# Side-chain swaps in a minibinder against a coenzyme F420:L-glutamate ligase-like protein

The starting design was a helical minibinder of 91 residues, directed at a bacterial coenzyme F420:L-glutamate ligase-like domain-containing protein. All structures and binding outcomes described here were computed, and none came from an experiment.

Target sequence: MKNKKSIIEIENKKYLRIPIKTKLIKKGDNLITIIKEATHEVLKENDIITISESAVASAQGRAIPIKDIKVSFLAKILWRFVRKVPYGTGLRNPYSMECAIKECGKIRIFIAAIFSGITKLLGRRGDFYRIAGKQAAMIDAPYTSGIKEYYECVIMGPKEPDKVAKKISKHFSLPVAIVDVNDIGGSWVVGASNNVNKKLIEQILKDNPGGQGDEMTPIVIIREIP

Starting design: SEELREKAAAFVRKQATEFGELFVEEGDFSEDDLDEYRDLLEDFAETLDKESFKKLFRYLMRHEGVSDEEFDRGFDKYFDEAFDDVFGDVQ

Folding the sequences together gives this model.
Amino acid sequence: MKNKKSIIEIENKKYLRIPIKTKLIKKGDNLITIIKEATHEVLKENDIITISESAVASAQGRAIPIKDIKVSFLAKILWRFVRKVPYGTGLRNPYSMECAIKECGKIRIFIAAIFSGITKLLGRRGDFYRIAGKQAAMIDAPYTSGIKEYYECVIMGPKEPDKVAKKISKHFSLPVAIVDVNDIGGSWVVGASNNVNKKLIEQILKDNPGGQGDEMTPIVIIREIP
Amino acid sequence: SEELREKAAAFVRKQATEFGELFVEEGDFSEDDLDEYRDLLEDFAETLDKESFKKLFRYLMRHEGVSDEEFDRGFDKYFDEAFDDVFGDVQ
């Protein structure tokens, strides 16, 4: 883990950030069981449980090996044109583009590509993902995971992330957020239980205290301290 | 504006060349298919309207195995949403 402080201050409040090591999370794993086993000696009343979106997606079987992806003709065309629209995207890859087409539909993705190409002429950025939707935006290209076992996989966004967060929250009686965080300052809550301040969590996790994946710390506990 | 229409037409024609080359390389188009594609693309490049785009797009989606019924159900929804997102608050 890079030189990242365990305590961070936001608006005159201090928050302890505790990365929690887990086993490799695989398809079919029970996230509640994993969280319970990993946090039972750490978790305290009033903590916030955060879990990476890719860990949730992996448990759902949404880490798809590239060997199992047949790249369609449409994907071969469209990924090349997303590269010419420089707004940051995991879809600058034929495998991840194929997964986006399968998830969002051929019609929606093609329209997104055409309109974003036109709006680039108007000086706009980001219209591809605005039109294609959240699921396309959450797809991680292959060769980006820090977890060796998932390096050659496309990792889709988690299905029903709010429901997943609420189910976990009910079990532990604590706020839960599913997060998408990277080392370059991106931090987003993609799903949450009802009692979560999403913006606060995004600020607390902005420097990615859970790391790039090779630390095997997909869970970060957030604890307000005096 | 006339300058924006010329830029859009040039963009469309550039895409026609690149897509045509990929279609031939992948073996998806006969010469007759390629001719029809070029005609539809030229119509769209000249008019830049929804109807000519719809004809071109239906032709391409038919080659991707999308039925005309499935296309007609989805096209207006996603086209209108994208149009409103792009042009509803720009200009």
């Amino acid at each position: 883990m890079k030189n990242k402080k365990s305590i961070i201050e936001i608006e005159n409040k201090k928050y302890l950030r505790i990365p929690i090591k887990t086993k490799l999370i695989k398809k079919g794993d029970n996230l509640i069981t994993i969280i319970k086993e990993a946090t039972h000696e750490v978790l305290k009343e009033n903590d916030i449980i955060t879990i990476s979106e890719s860990a949730v997606a992996s448990a759902q079987g949404r880490a798809i090996p590239i060997k199992d992806i047949k790249v369609s003709f449409l994907a071969k065309i469209l990924w090349r044109f997303v590269r010419k629209v420089p707004y940051g995207t995991g879809l600058r890859n034929p495998y991840s583009m194929e997964c986006a087409i399968k998830e969002c539909g051929k019609i929606r993705i093609f329209i997104a590509a055409i309109f974003s190409g036109i709006t680039k002429l108007l000086g706009r950025r980001g219209d591809f993902y605005r039109i294609a939707g959240k699921q396309a935006a959450m797809i991680d290209a292959p060769y980006t995971s820090g977890i060796k076992e998932y390096y050659e996989c496309v990792i889709m966004g988690p299905k029903e992330p709010d429901k997943v967060a609420k189910k976990i929250s009910k079990h532990f009686s604590l706020p839960v957020a599913i997060v998408d965080v990277n080392d370059i300052g991106g931090s987003w809550v993609v799903g949450a239980s009802n009692n979560v301040n999403k913006k606060l969590i995004e600020q607390i996790l902005k420097d990615n205290p859970g790391g790039q994946g090779d630390e095997m710390t997909p869970i970060v506990i957030i604890r307000e301290i005096p | 504006s006339e300058e924006l229409r010329e830029k859009a037409a040039a963009f469309v024609r550039k895409q026609a060349t690149e897509f045509g080359e990929l279609f031939v390389e992948e073996g998806d188009f006969s010469e007759d298919d390629l001719d029809e594609y070029r005609d539809l693309l030229e119509d769209f490049a000249e008019t830049l309207d929804k109807e000519s785009f719809k004809k071109l797009f239906r032709y391409l989606m038919r080659h991707e195995g999308v039925s005309d019924e499935e296309f007609d159900r989805g096209f207006d929804k996603y086209f209108d949403e994208a149009f409103d997102d792009v042009f509803g608050d720009v200009q």

The binder lay across a largely hydrophobic, helical surface. Its helix 1 ran from target L121 and L122 to target F73, I77 and F81. Helix 3 covered target I107, F110 and I114 and formed a salt bridge to K106, while helix 4 rested on target R108, I111 and F115.

Each round made one or two swaps in the parent sequence, meaning the best design up to that point. Swaps always refer to binder residues.

## Round 1: F11W and A82I

For this binder, F11W with A82I was predicted to hinder binding. Binder F11 had lain against target G117, I118 and L121, and binder A82 against target F115 and I131. The variant could not be placed reliably. Both swaps added bulk, so crowding at either site was a plausible cause.

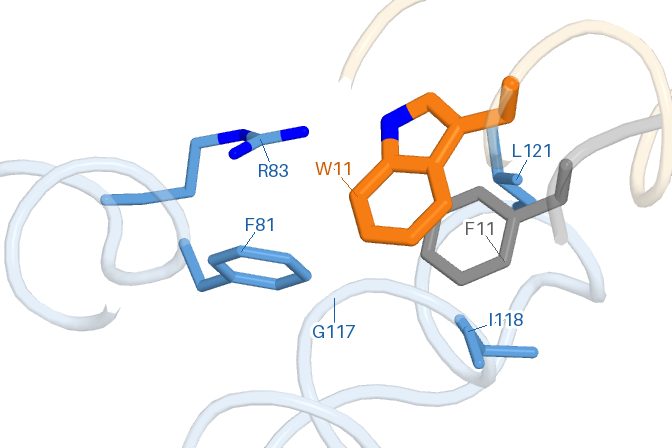
F11W near target G117, I118 and L121, with the old side chain gray, the new one orange and target residues blue. Each close-up shows one of several predicted models, with close polar atoms joined by dashes; a bond that most other predictions lack is treated as absent in the text.

## Round 2: F23I and D28P

Binding was modelled for the F23I and D28P variant, and the result was rough parity with the parent sequence, which was retained. Both positions still touched target F73, although the smaller isoleucine no longer reached target I77. That contact appeared dispensable here.

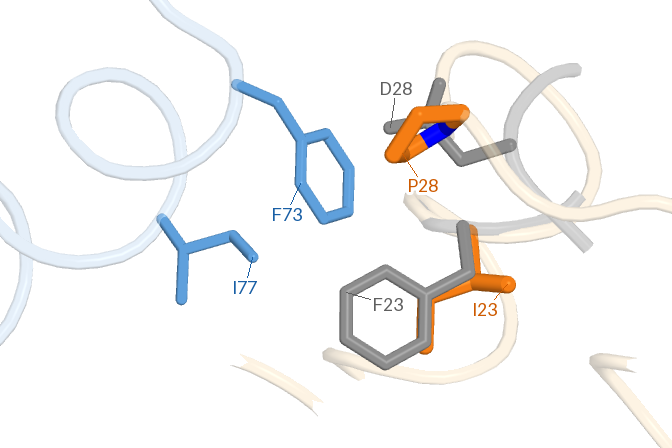
F23I and D28P beside target F73 and I77.

## Round 3: L22D and E64D

For the binder carrying L22D and E64D, predicted association was disfavored relative to the parent sequence. Binder L22 had contacted target F73, I77 and R80, while binder E64 held target K106 by a salt bridge and a backbone hydrogen bond. No dependable pose emerged. A charge among nonpolar groups or a shortened reach toward the lysine could have been responsible.

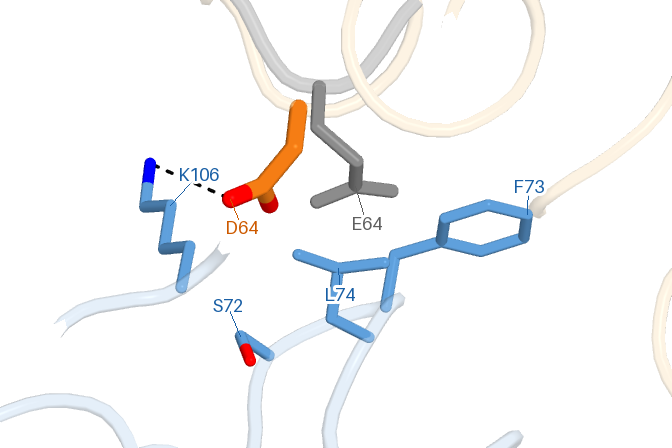
E64D near target F73, L74 and K106.

## Round 4: F57L and F79A

Built from the parent sequence, the F57L and F79A variant was predicted to be much the stronger binder, and both swaps were carried forward. Position 57 kept target F110 and exchanged I107 and I111 for I114. Position 79 moved from target F115 to I111. Binder F19 also gained target L78 and I114, suggesting that less bulk let the helices settle differently, though neither swap could be credited alone.

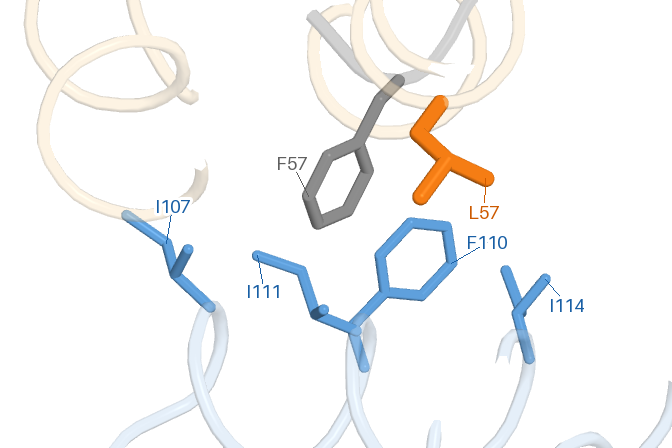
F57L among target I107, F110, I111 and I114.

## Round 5: E26A and F87L

Incorporating E26A and F87L reduced the predicted affinity. Position 26 still touched target F73, and position 87 added target I118 to F115, so the local contacts did not explain the loss. Farther away, binder F19 gave up target L78 and I114, which may have mattered more.

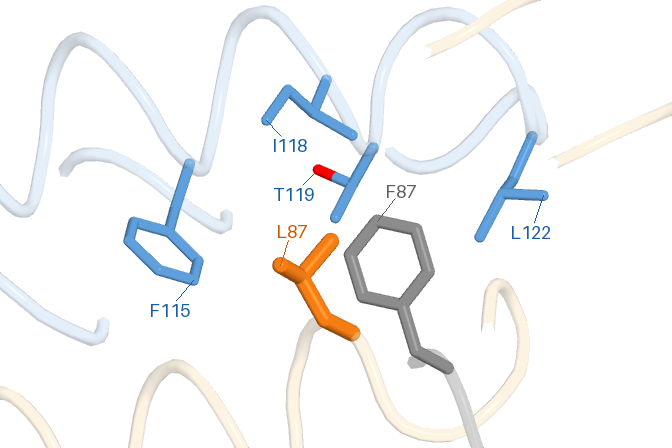
F87L beside target F115 and I118.

## Round 6: M61R and F83Y

In this binder, M61R with F83Y was predicted to hinder binding severely. Binder M61 had nestled among target K106, I107 and F110, and binder F83 had met target F115. The variant found no convincing placement. Arginine may have been repelled by the lysine, or the tyrosine hydroxyl may have been costly to bury.

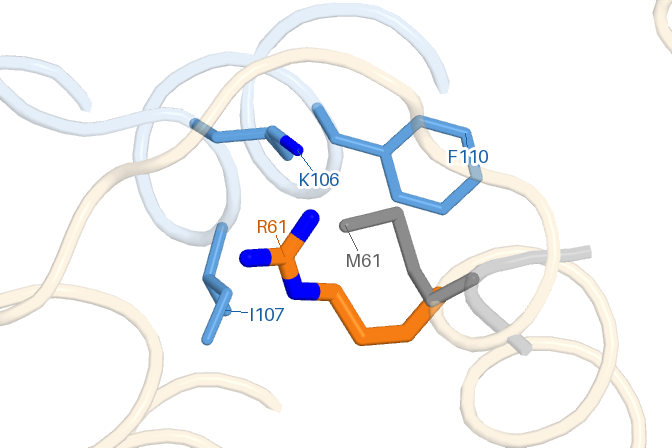
M61R overlaid on the parent's pose, with target K106, I107 and F110.

## Round 7: Y78V

When binding was computed for Y78V, the result was a large loss relative to the parent sequence. The tyrosine had leaned on target R108, and with valine the binding mode became uncertain. This single swap showed that the position mattered, probably because a short, branched side chain could not replace a broad ring against arginine.

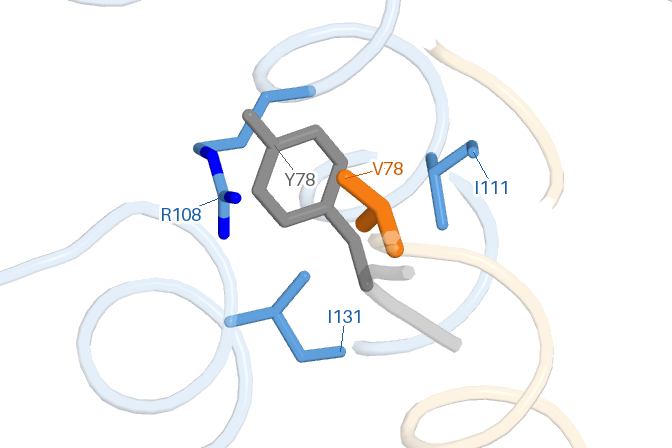
Y78V near target R108, I111 and I131.

## Round 8: L57F and F71Y

With L57F and F71Y, modelled association was strongly disfavored relative to the parent sequence. Binder L57 had touched target F110 and I114, and binder F71 had touched target I107 and I111. The new complex was poorly defined. Renewed bulk at 57 or a hydroxyl beside the isoleucines might have disturbed the fit.

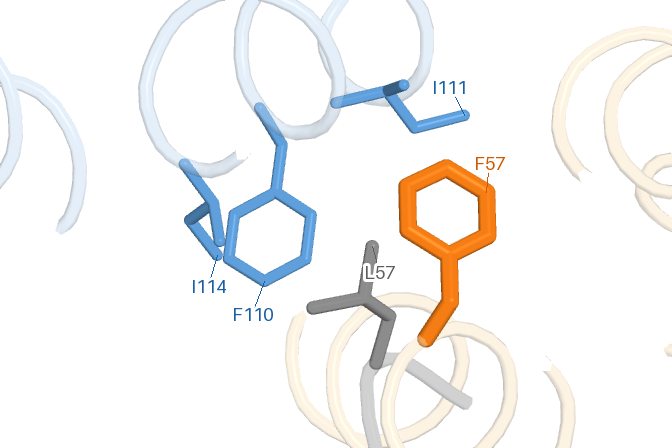
L57F overlaid on the parent's pose, with target F110, I111 and I114.

## Round 9: F11I

The F11I variant, made from the parent sequence, was the stronger binder in the prediction and became the new parent. Isoleucine kept the contacts with target L121 and L122 and added I118. Binder Y78 also gained target I111, and binder A79 gained target F115. A compact aliphatic group seemed to suit this aliphatic patch better than a flat ring.

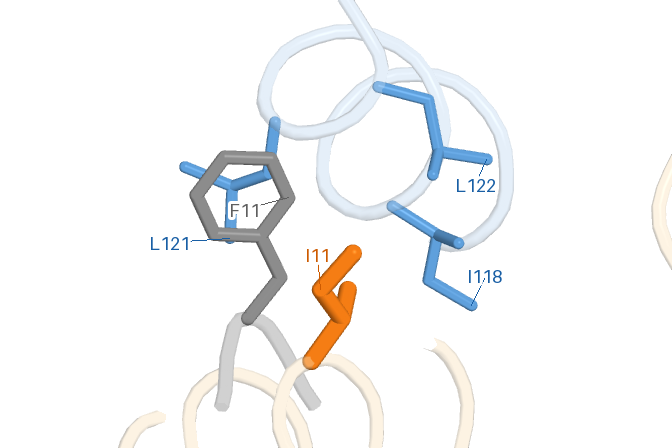
F11I against target I118, L121 and L122.

## Round 10: E26A and Y78E

Introducing E26A and Y78E sharply reduced the computed affinity. Binder E26 had touched target F73, and binder Y78 had spanned target R108 and I111. No trustworthy pose remained. Glutamate could in principle pair with arginine, but it probably made a poor cover for the isoleucine, and E26A may have added to the loss.

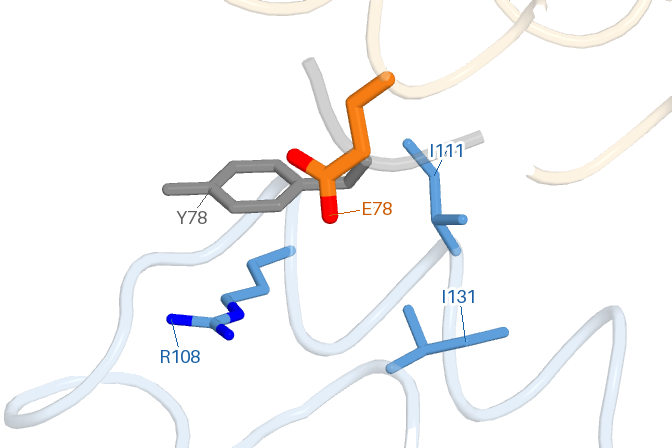
Y78E overlaid on the parent's pose, with target R108, I111 and I131.

## Round 11: F19W and M61R

For this binder, F19W with M61R was expected to hinder binding greatly. Binder F19 had fitted among target I77, L78, F81 and I114, while binder M61 lay on target F110. The variant's position on the target was unresolved. Tryptophan may have been too large, but M61R had also featured in the loss of round 6 and could have sufficed.

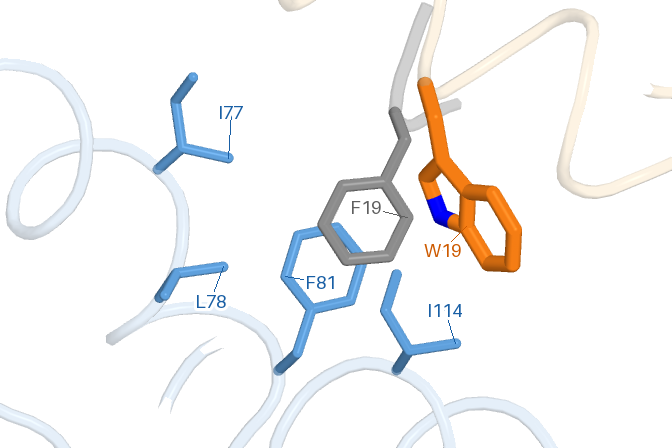
F19W overlaid on the parent's pose, with target I77, L78, F81 and I114.

## Round 12: M61Y and Y78D

Binding was modelled for M61Y with Y78D, and the result fell far below the parent sequence. Position 61 moved from target F110 to I107, and position 78 lost target R108 and I111 without finding a stable partner. The whole binder shifted, consistent with the loss of one or both anchoring points.

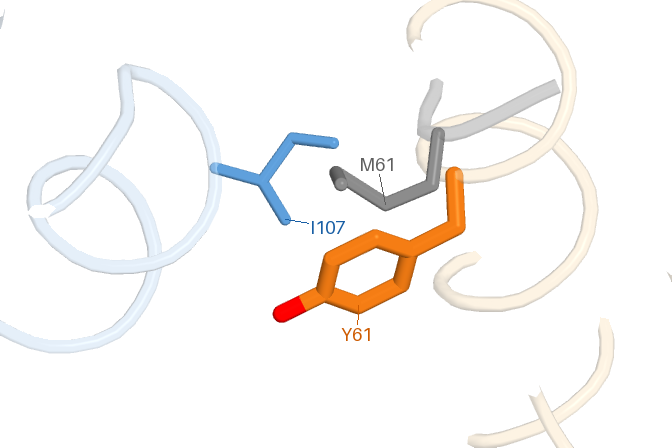
M61Y beside target I107, with the earlier binder overlaid on the new pose.

## Round 13: F19L and M61G

For the binder carrying F19L and M61G, predicted association was heavily disfavored relative to the parent sequence. Leucine kept target I114 but lost I77, L78 and F81, and glycine let go of target F110. Both swaps removed nonpolar surface, and glycine may also have loosened binder helix 3.

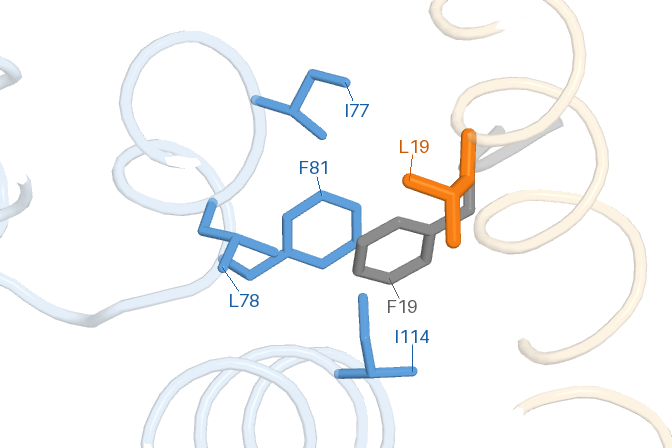
F19L among target I77, L78, F81 and I114.

## Round 14: A16F and D28L

Derived from the parent sequence, the A16F and D28L variant was computed to be the stronger binder, and both swaps were kept. Neither position had held a persistent target contact in the parent. Now binder F16 reached target I114, and binder L28, in a loop, met target F73. The salt bridge from binder E64 to target K106 also returned. Wider hydrophobic coverage was a likely reason, although the share of each swap was unknown.

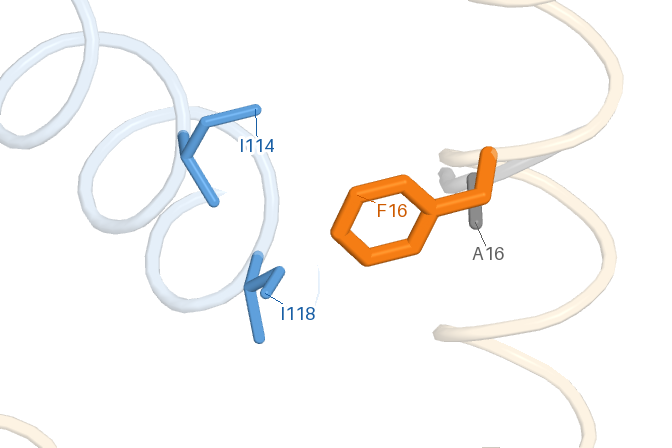
A16F near target I114 and I118.

## Round 15: F19Y and L28I

Incorporating F19Y and L28I left the predicted affinity about the same, and the parent sequence stood. Tyrosine retained target I77, F81 and I114 while losing L78, and isoleucine still met target F73. These conservative swaps apparently preserved enough of the packing.

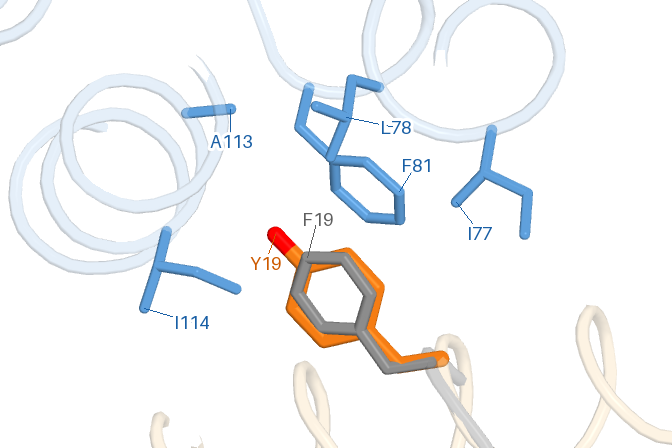
F19Y among target I77, L78, F81 and I114.

## Round 16: M61A

In this binder, M61A was predicted to hinder binding. Methionine had bridged target L74 and F110, whereas alanine only grazed F110. New contacts along binder helix 1 did not make up the difference. Because the swap came alone, it supported the inference that this position needed a long, flexible, nonpolar side chain.

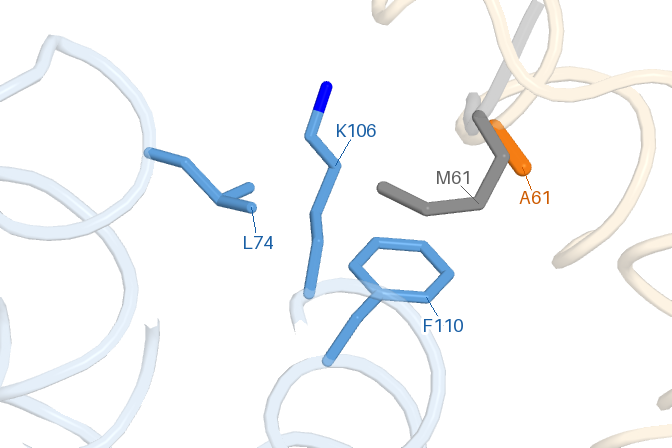
M61A near target L74, K106 and F110.

## Round 17: F19L and E64N

Computed binding for the F19L and E64N variant was about level with the parent sequence, which stayed in place. Leucine kept only target F81 of the ring's partners. Asparagine lost the salt bridge to target K106 but preserved the backbone hydrogen bond and the contact with target L74. This tolerance pointed toward M61G as the main liability in round 13, although binder F16, absent then, may have cushioned F19L here.

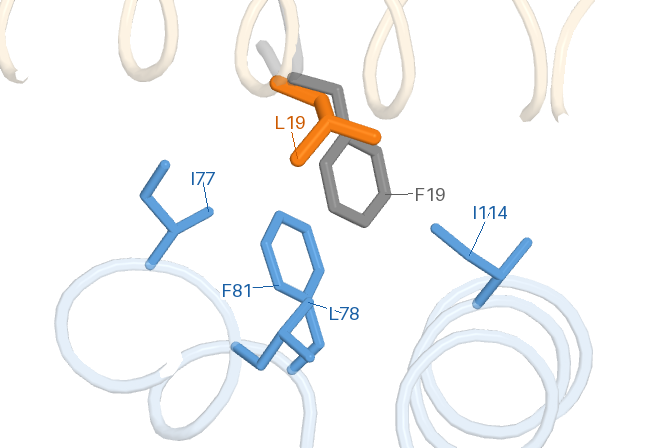
F19L beside target I77, L78, F81 and I114.

## The final design

The best design overall came from round 14. It carried F11I, A16F, D28L, F57L and F79A, ranked far above the start in predicted binding, and had a confidently modelled interface.

Final sequence: SEELREKAAAIVRKQFTEFGELFVEEGLFSEDDLDEYRDLLEDFAETLDKESFKKLLRYLMRHEGVSDEEFDRGFDKYADEAFDDVFGDVQ

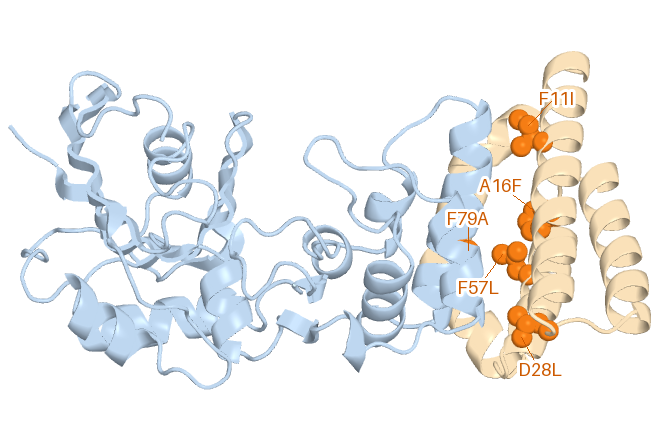
The final complex, with the target pale blue, the binder pale orange and side chains that differ from the start as orange spheres.

## What this target wants from a binder

The predictions favored broad hydrophobic coverage with side chains sized to each site. Single swaps gave the clearest evidence, supporting a compact isoleucine at binder position 11 against target I118, L121 and L122, methionine at 61 across target L74 and F110, and tyrosine at 78 against target R108 and I111.

Paired swaps favored the smaller binder residues L57 and A79 along the target helix bearing F110 to F115, and the nonpolar binder residues F16 and L28 over target I114 and F73. Binder F19 spanned target I77, L78, F81 and I114, although tyrosine or leucine was tolerated in paired swaps once F16 was present. Among the polar contacts, binder D85 paired with target R124 and R130 but was never varied, and the salt bridge from binder E64 to target K106 appeared optional.

The predictions argued against shortening binder M61 or Y78. With less certainty, since these swaps came in pairs, they also disfavored charge at binder positions 22, 61 and 78, tryptophan at 11 or 19, tyrosine at 61, 71 or 83, and alanine at 26.